# Fitting an antibody to the strands of an Arm DNA-binding domain

A surface that mixes charged and oily side chains poses a double problem. A binder must cover the nonpolar patches while supplying a partner for each charge it takes out of water. The site on this target, an Arm DNA-binding domain-containing protein from Hymenobacter, is such a surface, with arginine, lysine and aspartate lying among valine, leucine and tyrosine.

The target sequence, which may be one domain of the protein: MVTQFVLRTDKKDSVGRCPVHLVVYFDGVRLKCATGEKCKPADWNASRQEFRKSYPLPDDANALLARLTNDALAWWRKLRAEGEAPTVAGLRVALRPASVPEAVVVE

The starting binder, an antibody Fv: VH: EVQLVESGGGLVQPGGSLRLSCAASGFTLSGGQMNWVRQAPGKGLEWVGFIIVFEDAKTTEYSTSVKGRFTISRDNSKNTLYLQMNSLRAEDTAVYYCARDWFAGALAFWGQGTLVTVSS VL: DIQMTQSPSSLSASVGDRVTITCRASSSVYDLHWYQQKPGKAPKLLIYDNNTLESGVPSRFSGSGSGTDYTLTISSLQPEDFATYYCQQHVIFPYTFGQGTKLEIK

This is the structural model for those sequences.
């Protein structure tokens, strides 16, 4: 399994922030998912696929990226153990924060 | 401005080898996926393979038609992508493009291609 | 491998016509991209992520569809639109292109 974080400069908002997407490659499948983070291109290190120190709370933001990678890996290992097919919806559920209010998100 | 320039195409006999180069400018190869796509004369597009490199880790994938014969590599210091083609066959005759994916699959940047002819 | 089947394989049309090209995947995909290629030129990305226009692409081009069935529409053909069009999936390796649709002047 390989992960990649991509800044979506094609989706720039009115103040110049771009979403960060996670791309996951495994077992002949490519899935992509929004991380929920946005930054200006100047705050993104494309070579390291992480936020620069100029970004607000950069250690916390980069820890989020590391957590998403680990959650995707755990999800992938579970799929392999159970013989299940990967889905975008399954990835999104696997990456959801545990304490998020569930009123609008249902499995 | 992003530019991709392929070189190294030419005439080669069946069973021969050839190395293609793709010189990139206007971006760093790290943080993106690089692809090779080919097109036989008068035919459609065929994806050949890709490389993703993050720091010192890399991943390559190949189409079934070239797996085991073709190898994708890159030199970050020269910002150059390579395609090593071994055990060439007549059906490998094509224009070979390098292409960059900046949206996880959308090949937004293409070179102009280099022709490889495999003929006895 | 996912086979991408385009329909029609070729099409004759007049300037000003509305044209629809379809692409069917042999299994469900999440991302589909469309390319335009003119003779002697590299392909050009038109539409990515099913329905997002690439920068500089005229608004007469549109994409739609999901799952296995996708459509490229040109609402009013212009002389520069006569080309070969390819769909591509980037979800399941190996990545595959449709066989192409050649759009010619009637």
């Amino acid at each position: 399994m390989v992960t990649q974080f991509v800044l979506r400069t094609d989706k720039k908002d009115s103040v110049g922030r771009c979403p960060v997407h996670l791309v996951v490659y495994f077992d002949g499948v490519r899935l992509k998912c929004a991380t929920g983070e946005k930054c200006k291109p100047a705050d993104w290190n494309a070579s390291r696929q992480e936020f620069r120190k100029s970004y607000p709370l950069p250690d916390d933001a980069n820890a989020l990226l590391a957590r998403l990678t680990n959650d995707a890996l755990a999800w992938w290992r579970k799929l392999r153990a159970e013989g299940e097919a990967p889905t975008v919806a399954g990835l999104r559920v696997a990456l959801r924060p545990a304490s998020v209010p569930e009123a609008v998100v249902v499995e | 401005e992003v530019q991709l320039v392929e070189s190294g195409g030419g005439l080669v006999q069946p069973g021969g080898s050839l190395r293609l180069s793709c010189a990139a400018s206007g971006f760093t190869l790290s943080g993106g996926q690089m692809n090779w796509v080919r097109q036989a004369p008068g035919k459609g597009l065929e994806w050949v393979g890709f490389i993703i490199v993050f720091e010192d880790a890399k991943t390559t994938e190949y189409s079934t038609s070239v797996k085991g014969r073709f190898t994708i590599s890159r030199d970050n210091s020269k910002n150059t992508l390579y395609l090593q083609m071994n055990s060439l066959r007549a059906e490998d005759t094509a224009v070979y493009y390098c292409a960059r994916d900046w949206f996880a699959g959308a090949l937004a940047f293409w070179g102009q291609g280099t022709l490889v002819t495999v003929s006895s | 491998d996912i086979q991408m089947t385009q329909s029609p394989s070729s099409l004759s049309a007049s300037v000003g016509d509305r044209v629809t090209i379809t692409c069917r995947a042999s299994s469900s995909v999440y991302d589909l991209h469309w390319y335009q290629q003119k003779p002697g030129k590299a392909p050009k990305l038109l539409i990515y992520d099913n329905n997002t226009l690439e920068s500089g692409v005229p608004s007469r081009f549109s994409g739609s569809g999901s799952g296995t069935d996708y459509t490229l529409t040109i609402s009013s053909l212009q002389p520069e639109d006569f080309a070969t069009y390819y769909c591509q999936q980037h979800v399941i390796f190996p990545y595959t292109f449709g066989q192409g649709t050649k759009l010619e002047i009637k």

Every structure here is modelled, and every effect on binding comes from a calculation, with no experiment behind it. Binder residues carry H: or L: for the heavy or light chain, target residues have no prefix, and numbering is sequential along each chain. Each candidate is made from the best design so far, called the baseline, and compared with it.

## The light chain contacts and the heavy chain loops

What happens with H:Ala104→Lys + L:Phe93→His? The alanine, in CDR-H3, rests against target Lys32. The phenylalanine, in CDR-L3, lies against Tyr25 and Gly28, and its backbone hydrogen-bonds to that of Gly28.

Predicted affinity falls, and the baseline stays. The candidate cannot be placed reliably on the target, so its contacts are unknown. A lysine beside Lys32 may be repelled, and histidine may be too polar a cover for Tyr25.

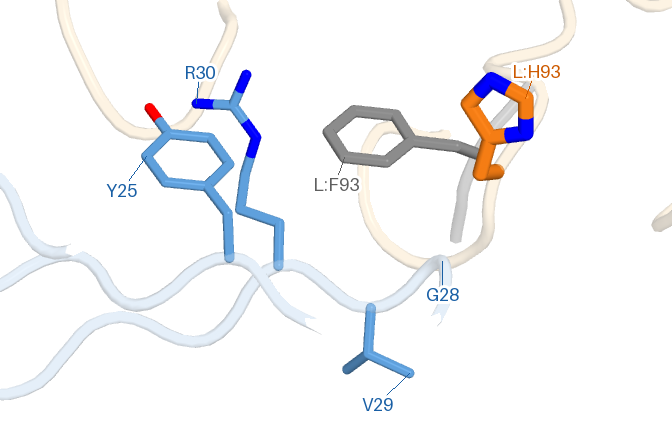
L:Phe93→His is overlaid on the baseline pose, with the old side chain gray, the new one orange, and target Tyr25, Gly28, Val29 and Arg30 blue. The close-ups each come from a single predicted structure, whose polar contacts are dashed; the text follows the consensus of the predictions, so the two can differ.

How does L:Tyr48→Ala + L:Thr52→Ser fare? The framework tyrosine leans on Asp10, in a target loop, and hydrogen-bonds to it, while the CDR-L2 threonine only grazes Lys11.

This candidate scores below the baseline, and its pose is uncertain. Alanine offers Asp10 neither ring nor hydroxyl, which seems the likelier cost, although the substitutions are not tested separately.

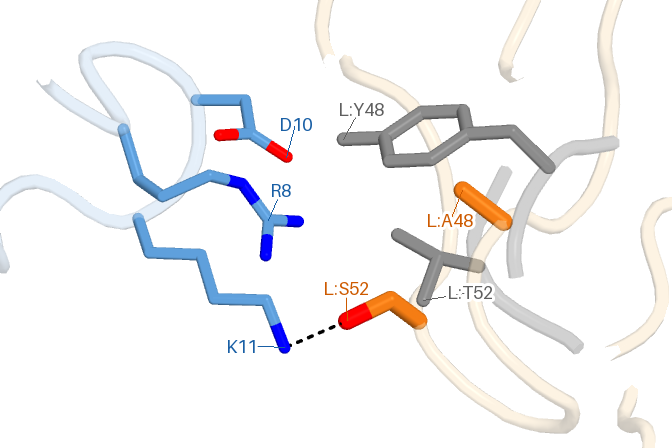
L:Tyr48→Ala + L:Thr52→Ser is shown with target Arg8, Asp10 and Lys11.

What follows from L:Tyr30→Lys + L:Asp49→Lys? The CDR-L1 tyrosine covers Leu31 and the helix residue Val88, and the CDR-L2 aspartate forms salt bridges with Arg8 and Lys32.

The pair is computed to be strongly unfavorable, and no dependable structure emerges. Reversing a charge beside basic residues probably turns attraction into repulsion, and the nonpolar patch also loses its aromatic cover.

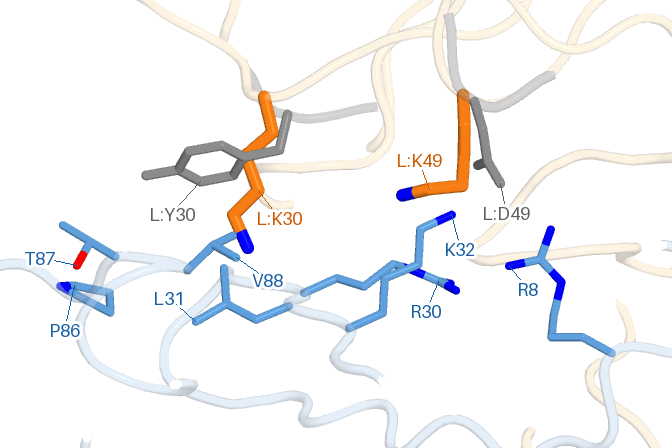
L:Tyr30→Lys + L:Asp49→Lys is overlaid on the baseline pose near target Arg8, Leu31, Lys32 and Val88.

Where does H:Gly31→Gln + L:Asp31→Ser lead? The CDR-H1 glycine just brushes Gln4, and the CDR-L1 aspartate pairs with the charge of Lys32.

Predicted affinity falls sharply. With no trustworthy pose, the cause stays open: this design may miss the salt bridge, or the heavy chain loop may need glycine's flexibility.

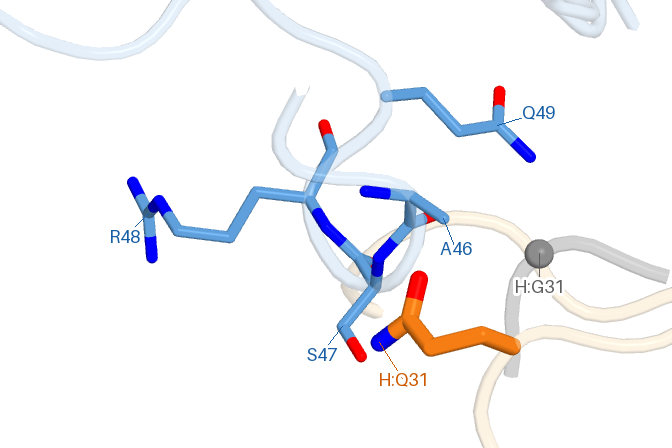
H:Gly31→Gln is overlaid on the baseline pose beside target Ala46, Ser47, Arg48 and Gln49.

And what of H:Gly31→Pro + L:Asp31→Ser, which replaces the same glycine near Gln4 and the same partner of Lys32?

It too scores far below the baseline, without a settled pose. Proline restricts the backbone and could distort the loop. The serine common to both candidates is also a suspect, but both remove the glycine as well, so neither isolates the cause.

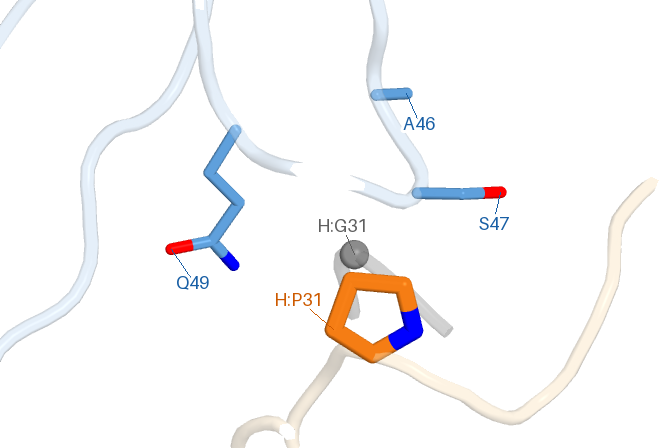
H:Gly31→Pro appears with target Ala46, Ser47 and Gln49.

How does the site respond to H:Ile52→Phe + H:Gly105→Asp? The CDR-H2 isoleucine sits against Tyr25, and the CDR-H3 glycine makes only glancing contact with Arg30.

The change is computed to be unfavorable, and the complex is too uncertain to read. An acid near arginine looks attractive, but both substitutions add bulk where there may be little room.

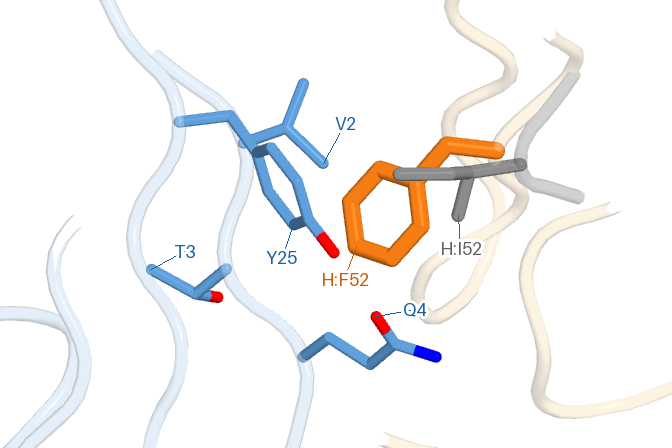
H:Ile52→Phe is overlaid on the baseline pose with target Val2, Thr3, Gln4 and Tyr25.

What does H:Thr59→Ile + L:Tyr48→Phe do? The CDR-H2 threonine scarcely reaches Val2, while the tyrosine meets Asp10 through packing and a hydrogen bond.

There is a large fall in predicted affinity, and no reliable placement. Phenylalanine keeps the ring but lacks the hydroxyl, which suggests that the bond to Asp10 matters. Alanine here cost less, however, so the new isoleucine may share the blame.

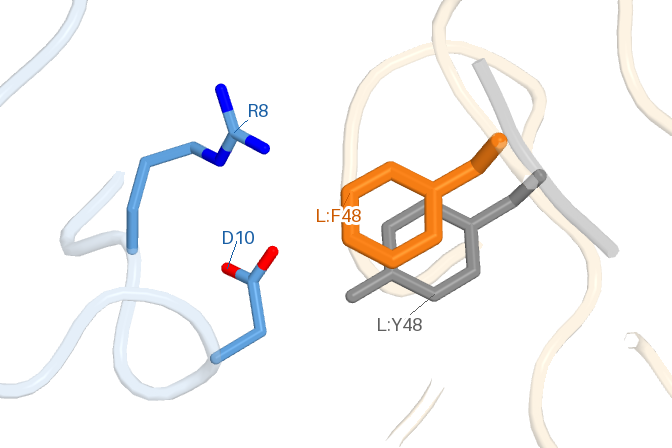
L:Tyr48→Phe is drawn with target Arg8 and Asp10.

Which way does H:Ser30→Lys + L:Tyr48→Arg move the design? The CDR-H1 serine has no lasting contact with the target, and the tyrosine is again the partner of Asp10.

The candidate scores far below the baseline, which is still the starting design. Its geometry is unresolved. Arginine could in principle pair with Asp10, but nearby Arg8 may make a positive charge unwelcome.

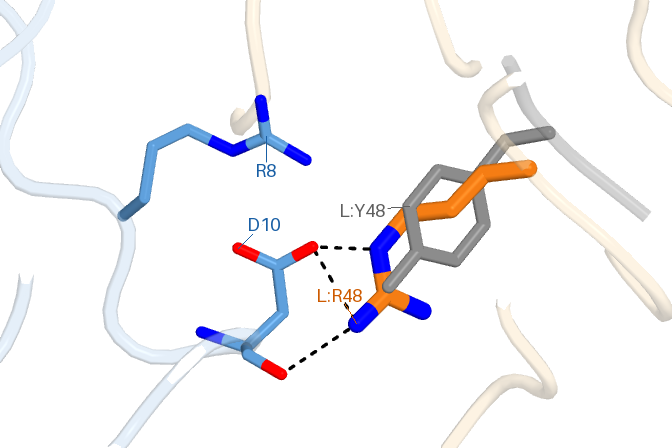
L:Tyr48→Arg is shown beside target Arg8 and Asp10.

## The strands bearing Thr3, Tyr25 and Arg30

What comes of H:Phe54→Lys + H:Asp101→Glu? The CDR-H2 phenylalanine rests on Gln49, and the CDR-H3 aspartate forms a salt bridge with Arg30.

Predicted affinity rises, and this candidate becomes the baseline. H:Lys54 still lies along Gln49 and adds hydrogen bonds to the side chain and backbone of Thr3, while H:Glu101 keeps the salt bridge. Elsewhere, H:Phe103 leaves Asp10 for His21, Val23 and Lys32, and H:Gln33 loses its bond to Arg30. Lysine plausibly helps by reaching polar groups that a phenyl ring cannot satisfy, though the longer acid may contribute too.

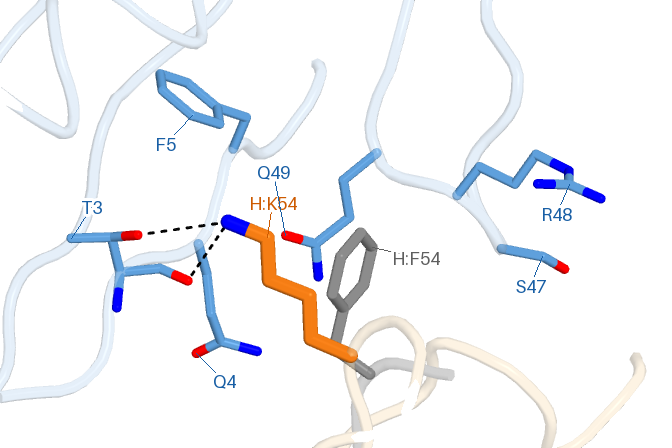
H:Phe54→Lys is shown with target residues including Thr3, Gln4 and Gln49.

How does H:Gln33→Asn + L:Tyr95→Phe compare? In this baseline the CDR-H1 glutamine hydrogen-bonds to Gln4, and the CDR-L3 tyrosine both touches Arg30 and hydrogen-bonds to it.

It scores above the baseline, and both substitutions are carried forward. H:Asn33 bonds to Gln4 and Tyr25, whereas L:Phe95 has no consistent target contact. Tyr25 also gains packing from H:Phe50 and a hydrogen bond from H:Glu101, while losing touch with L:Phe93. The shorter amide may let the heavy chain settle around Tyr25, but the credit belongs to the pair.

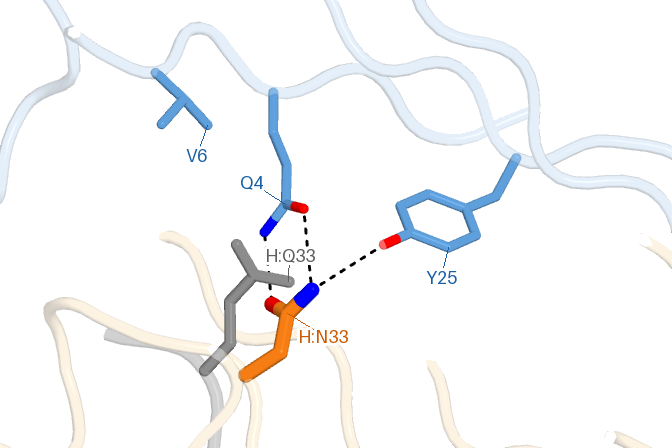
H:Gln33→Asn appears with target Gln4, Val6 and Tyr25.

What is the effect of L:Ile92→Arg, at a CDR-L3 position that only skims Gly28?

Predicted affinity is essentially unchanged, so the baseline keeps its isoleucine. The arginine brushes Asp27, Gly28 and Val29 without forming a salt bridge, and the bond from H:Glu101 to Tyr25 disappears. This side chain probably lies too far out to matter much.

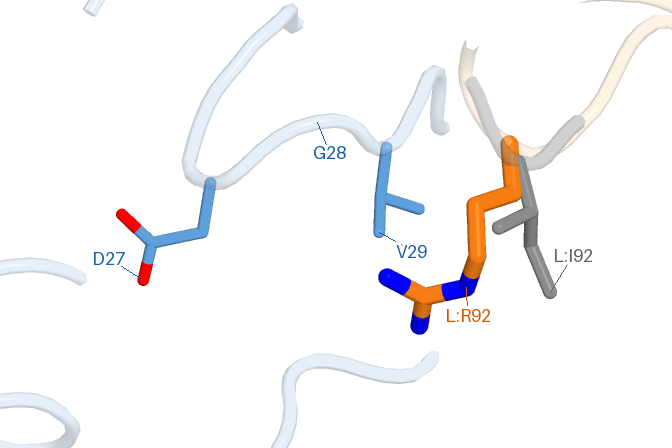
L:Ile92→Arg is drawn with target Asp27, Gly28 and Val29.

What about L:His90→Asp, in the same loop, where the histidine meets Arg30 through a backbone hydrogen bond?

The substitution is computed to be favorable and joins the baseline. Aspartate retains the backbone bond, presses against Arg30 and forms a salt bridge with it. H:Ser30 gains a hydrogen bond to Ser47, the H:Val53 backbone bonds to Gln49, and H:Phe103 reaches Leu7. Meanwhile H:Trp102 leaves Arg8 and Asp10, and H:Glu101 releases Tyr25. This gain traces to a single substitution, most likely through better pairing of the charge on Arg30.

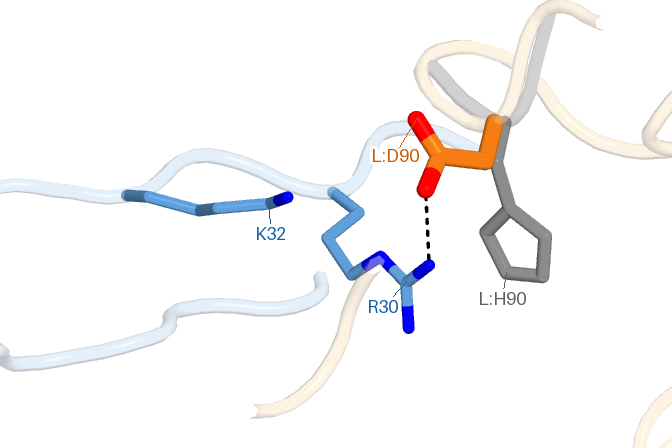
L:His90→Asp is shown with target Arg30 and Lys32.

## Around Gln4, Lys32 and the Asp10 loop

Where does H:Asn33→Thr + L:Asp31→Leu land? The asparagine bonds to Gln4 and Tyr25, and the aspartate forms a salt bridge with Lys32.

It scores about level with the baseline and is not adopted. Threonine holds only Gln4, leucine hardly reaches Lys32, and H:Ser30 and H:Val53 lose hydrogen bonds. In possible compensation, L:Asp49 pairs with Lys32, L:Tyr30 bonds to that lysine's backbone, and L:Phe93 meets Val29. L:Asp31 thus appears replaceable in this setting, and the contacts do not explain why the serine candidates fare so differently.

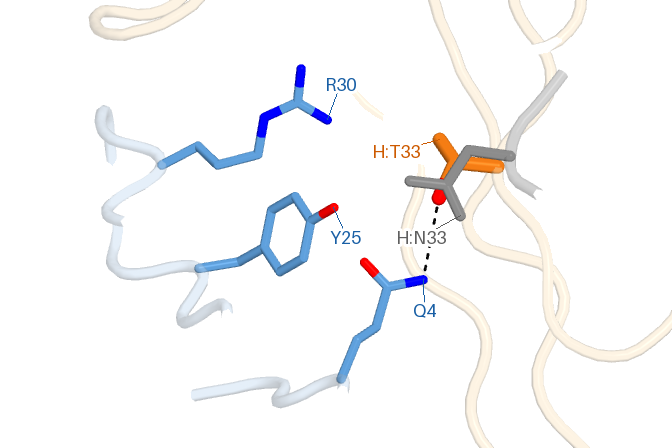
H:Asn33→Thr appears with target Gln4, Tyr25 and Arg30.

What does L:Tyr48→Lys + L:Phe95→Ser bring? The tyrosine still holds Asp10, and in the current baseline the phenylalanine rests against Arg30.

Predicted affinity falls. Lysine only grazes Asp10, serine makes no persistent contact, and the H:Ala104 backbone loses its bond to Lys32. L:Asp49 gains a salt bridge to Lys32 and L:Phe93 moves against Arg30, but these apparently do not make up for the missing rings.

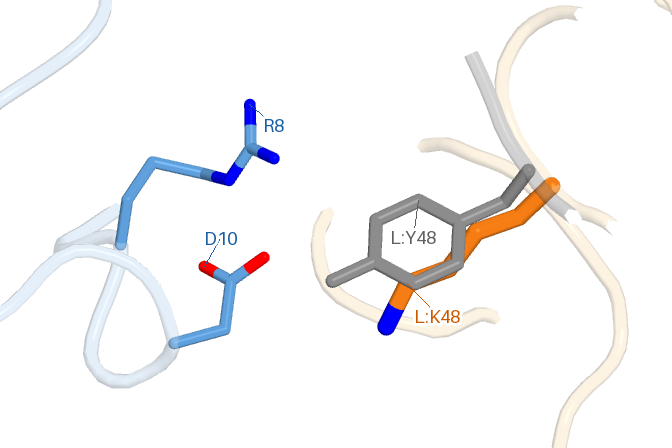
L:Tyr48→Lys is drawn beside target Arg8 and Asp10.

How does H:Ala104→Phe + H:Gly105→Trp turn out? The alanine now touches Val23 and bonds through its backbone to Arg30 and Lys32, both of which the glycine lightly brushes.

The candidate scores below the baseline. Phenylalanine keeps the backbone bonds and contacts Gln4, Val6 and Val23, while tryptophan spreads over Val6, Arg8, His21 and Lys32. H:Phe103 also gains Val6, and L:Asp90 pairs with Lys32, but the heavy chain's hydrogen bonds to Ser47 and Gln49 are lost. The large rings may buy local packing by displacing neighboring loops.

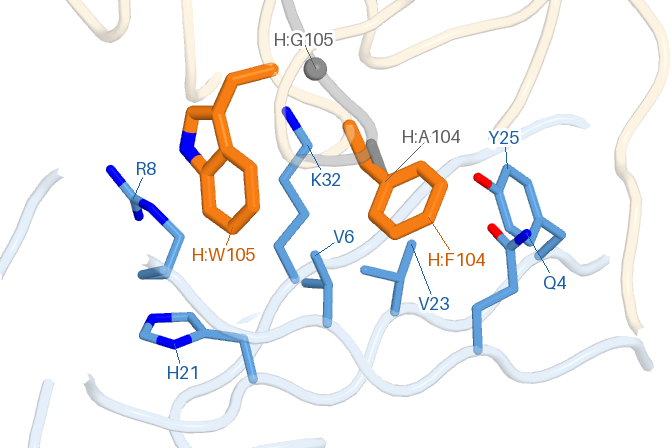
H:Ala104→Phe + H:Gly105→Trp is shown among target Gln4, Val6, Arg8, His21, Val23, Tyr25 and Lys32.

What results from H:Asn33→Gln + H:Phe103→Trp? The asparagine links Gln4 and Tyr25, and the CDR-H3 phenylalanine lies along Leu7, Arg8, Thr9 and Asp10.

This pair is computed to be unfavorable. Glutamine bonds only to Gln4, and tryptophan sits on Val6 and Arg8. H:Ile52 leaves Val2 and H:Val53 loses its backbone bonds to Gln4 and Gln49, although H:Lys54 gains contact with Gln49 and L:Asp90 with Lys32. Either larger side chain could be disturbing the heavy chain's fit.

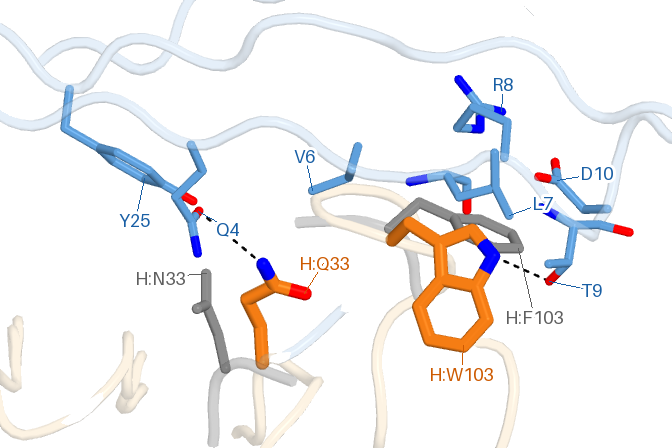
H:Asn33→Gln + H:Phe103→Trp appears with target Gln4, Tyr25 and the stretch from Val6 to Asp10.

## The whole interface

The best design carries H:Gln33→Asn + H:Phe54→Lys + H:Asp101→Glu + L:His90→Asp + L:Tyr95→Phe. It scores far above the start, and its interface is modelled with confidence.

Its sequence: VH: EVQLVESGGGLVQPGGSLRLSCAASGFTLSGGNMNWVRQAPGKGLEWVGFIIVKEDAKTTEYSTSVKGRFTISRDNSKNTLYLQMNSLRAEDTAVYYCAREWFAGALAFWGQGTLVTVSS VL: DIQMTQSPSSLSASVGDRVTITCRASSSVYDLHWYQQKPGKAPKLLIYDNNTLESGVPSRFSGSGSGTDYTLTISSLQPEDFATYYCQQDVIFPFTFGQGTKLEIK

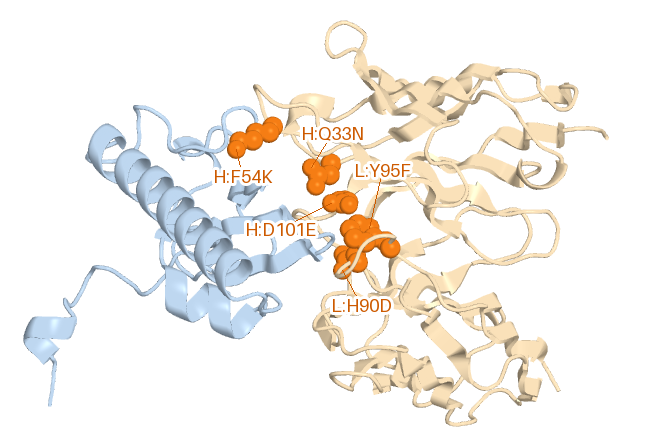
The final complex is shown with the target pale blue, the binder pale orange, and side chains that differ from the start as orange spheres.

The predictions favor acids facing the target's basic residues: H:Glu101 and L:Asp90 at Arg30, L:Asp49 at Arg8, and a partner for Lys32, here L:Asp31. Of these, only L:Asp90 is tested alone. They also favor a short amide at H:33 between Gln4 and Tyr25, and a long hydrogen-bond donor at H:54 for Thr3. Backbone bonds from H:Val53, H:Ala104, L:Val91 and L:Phe93 complete the modelled polar network.

The preferred aromatic residues are tyrosine at L:48 for Asp10, tyrosine at L:30 over Leu31 and Val88, and phenylalanine at H:103 along Leu7 to Asp10, at L:93 against Tyr25 and at L:95 against Arg30. Judging from paired substitutions, the predictions argue against replacing L:Tyr48 or H:Gly31, bringing positive charge near Arg8 or Lys32, and enlarging H:Ile52 or H:103 to H:105, even where the extra bulk adds contacts.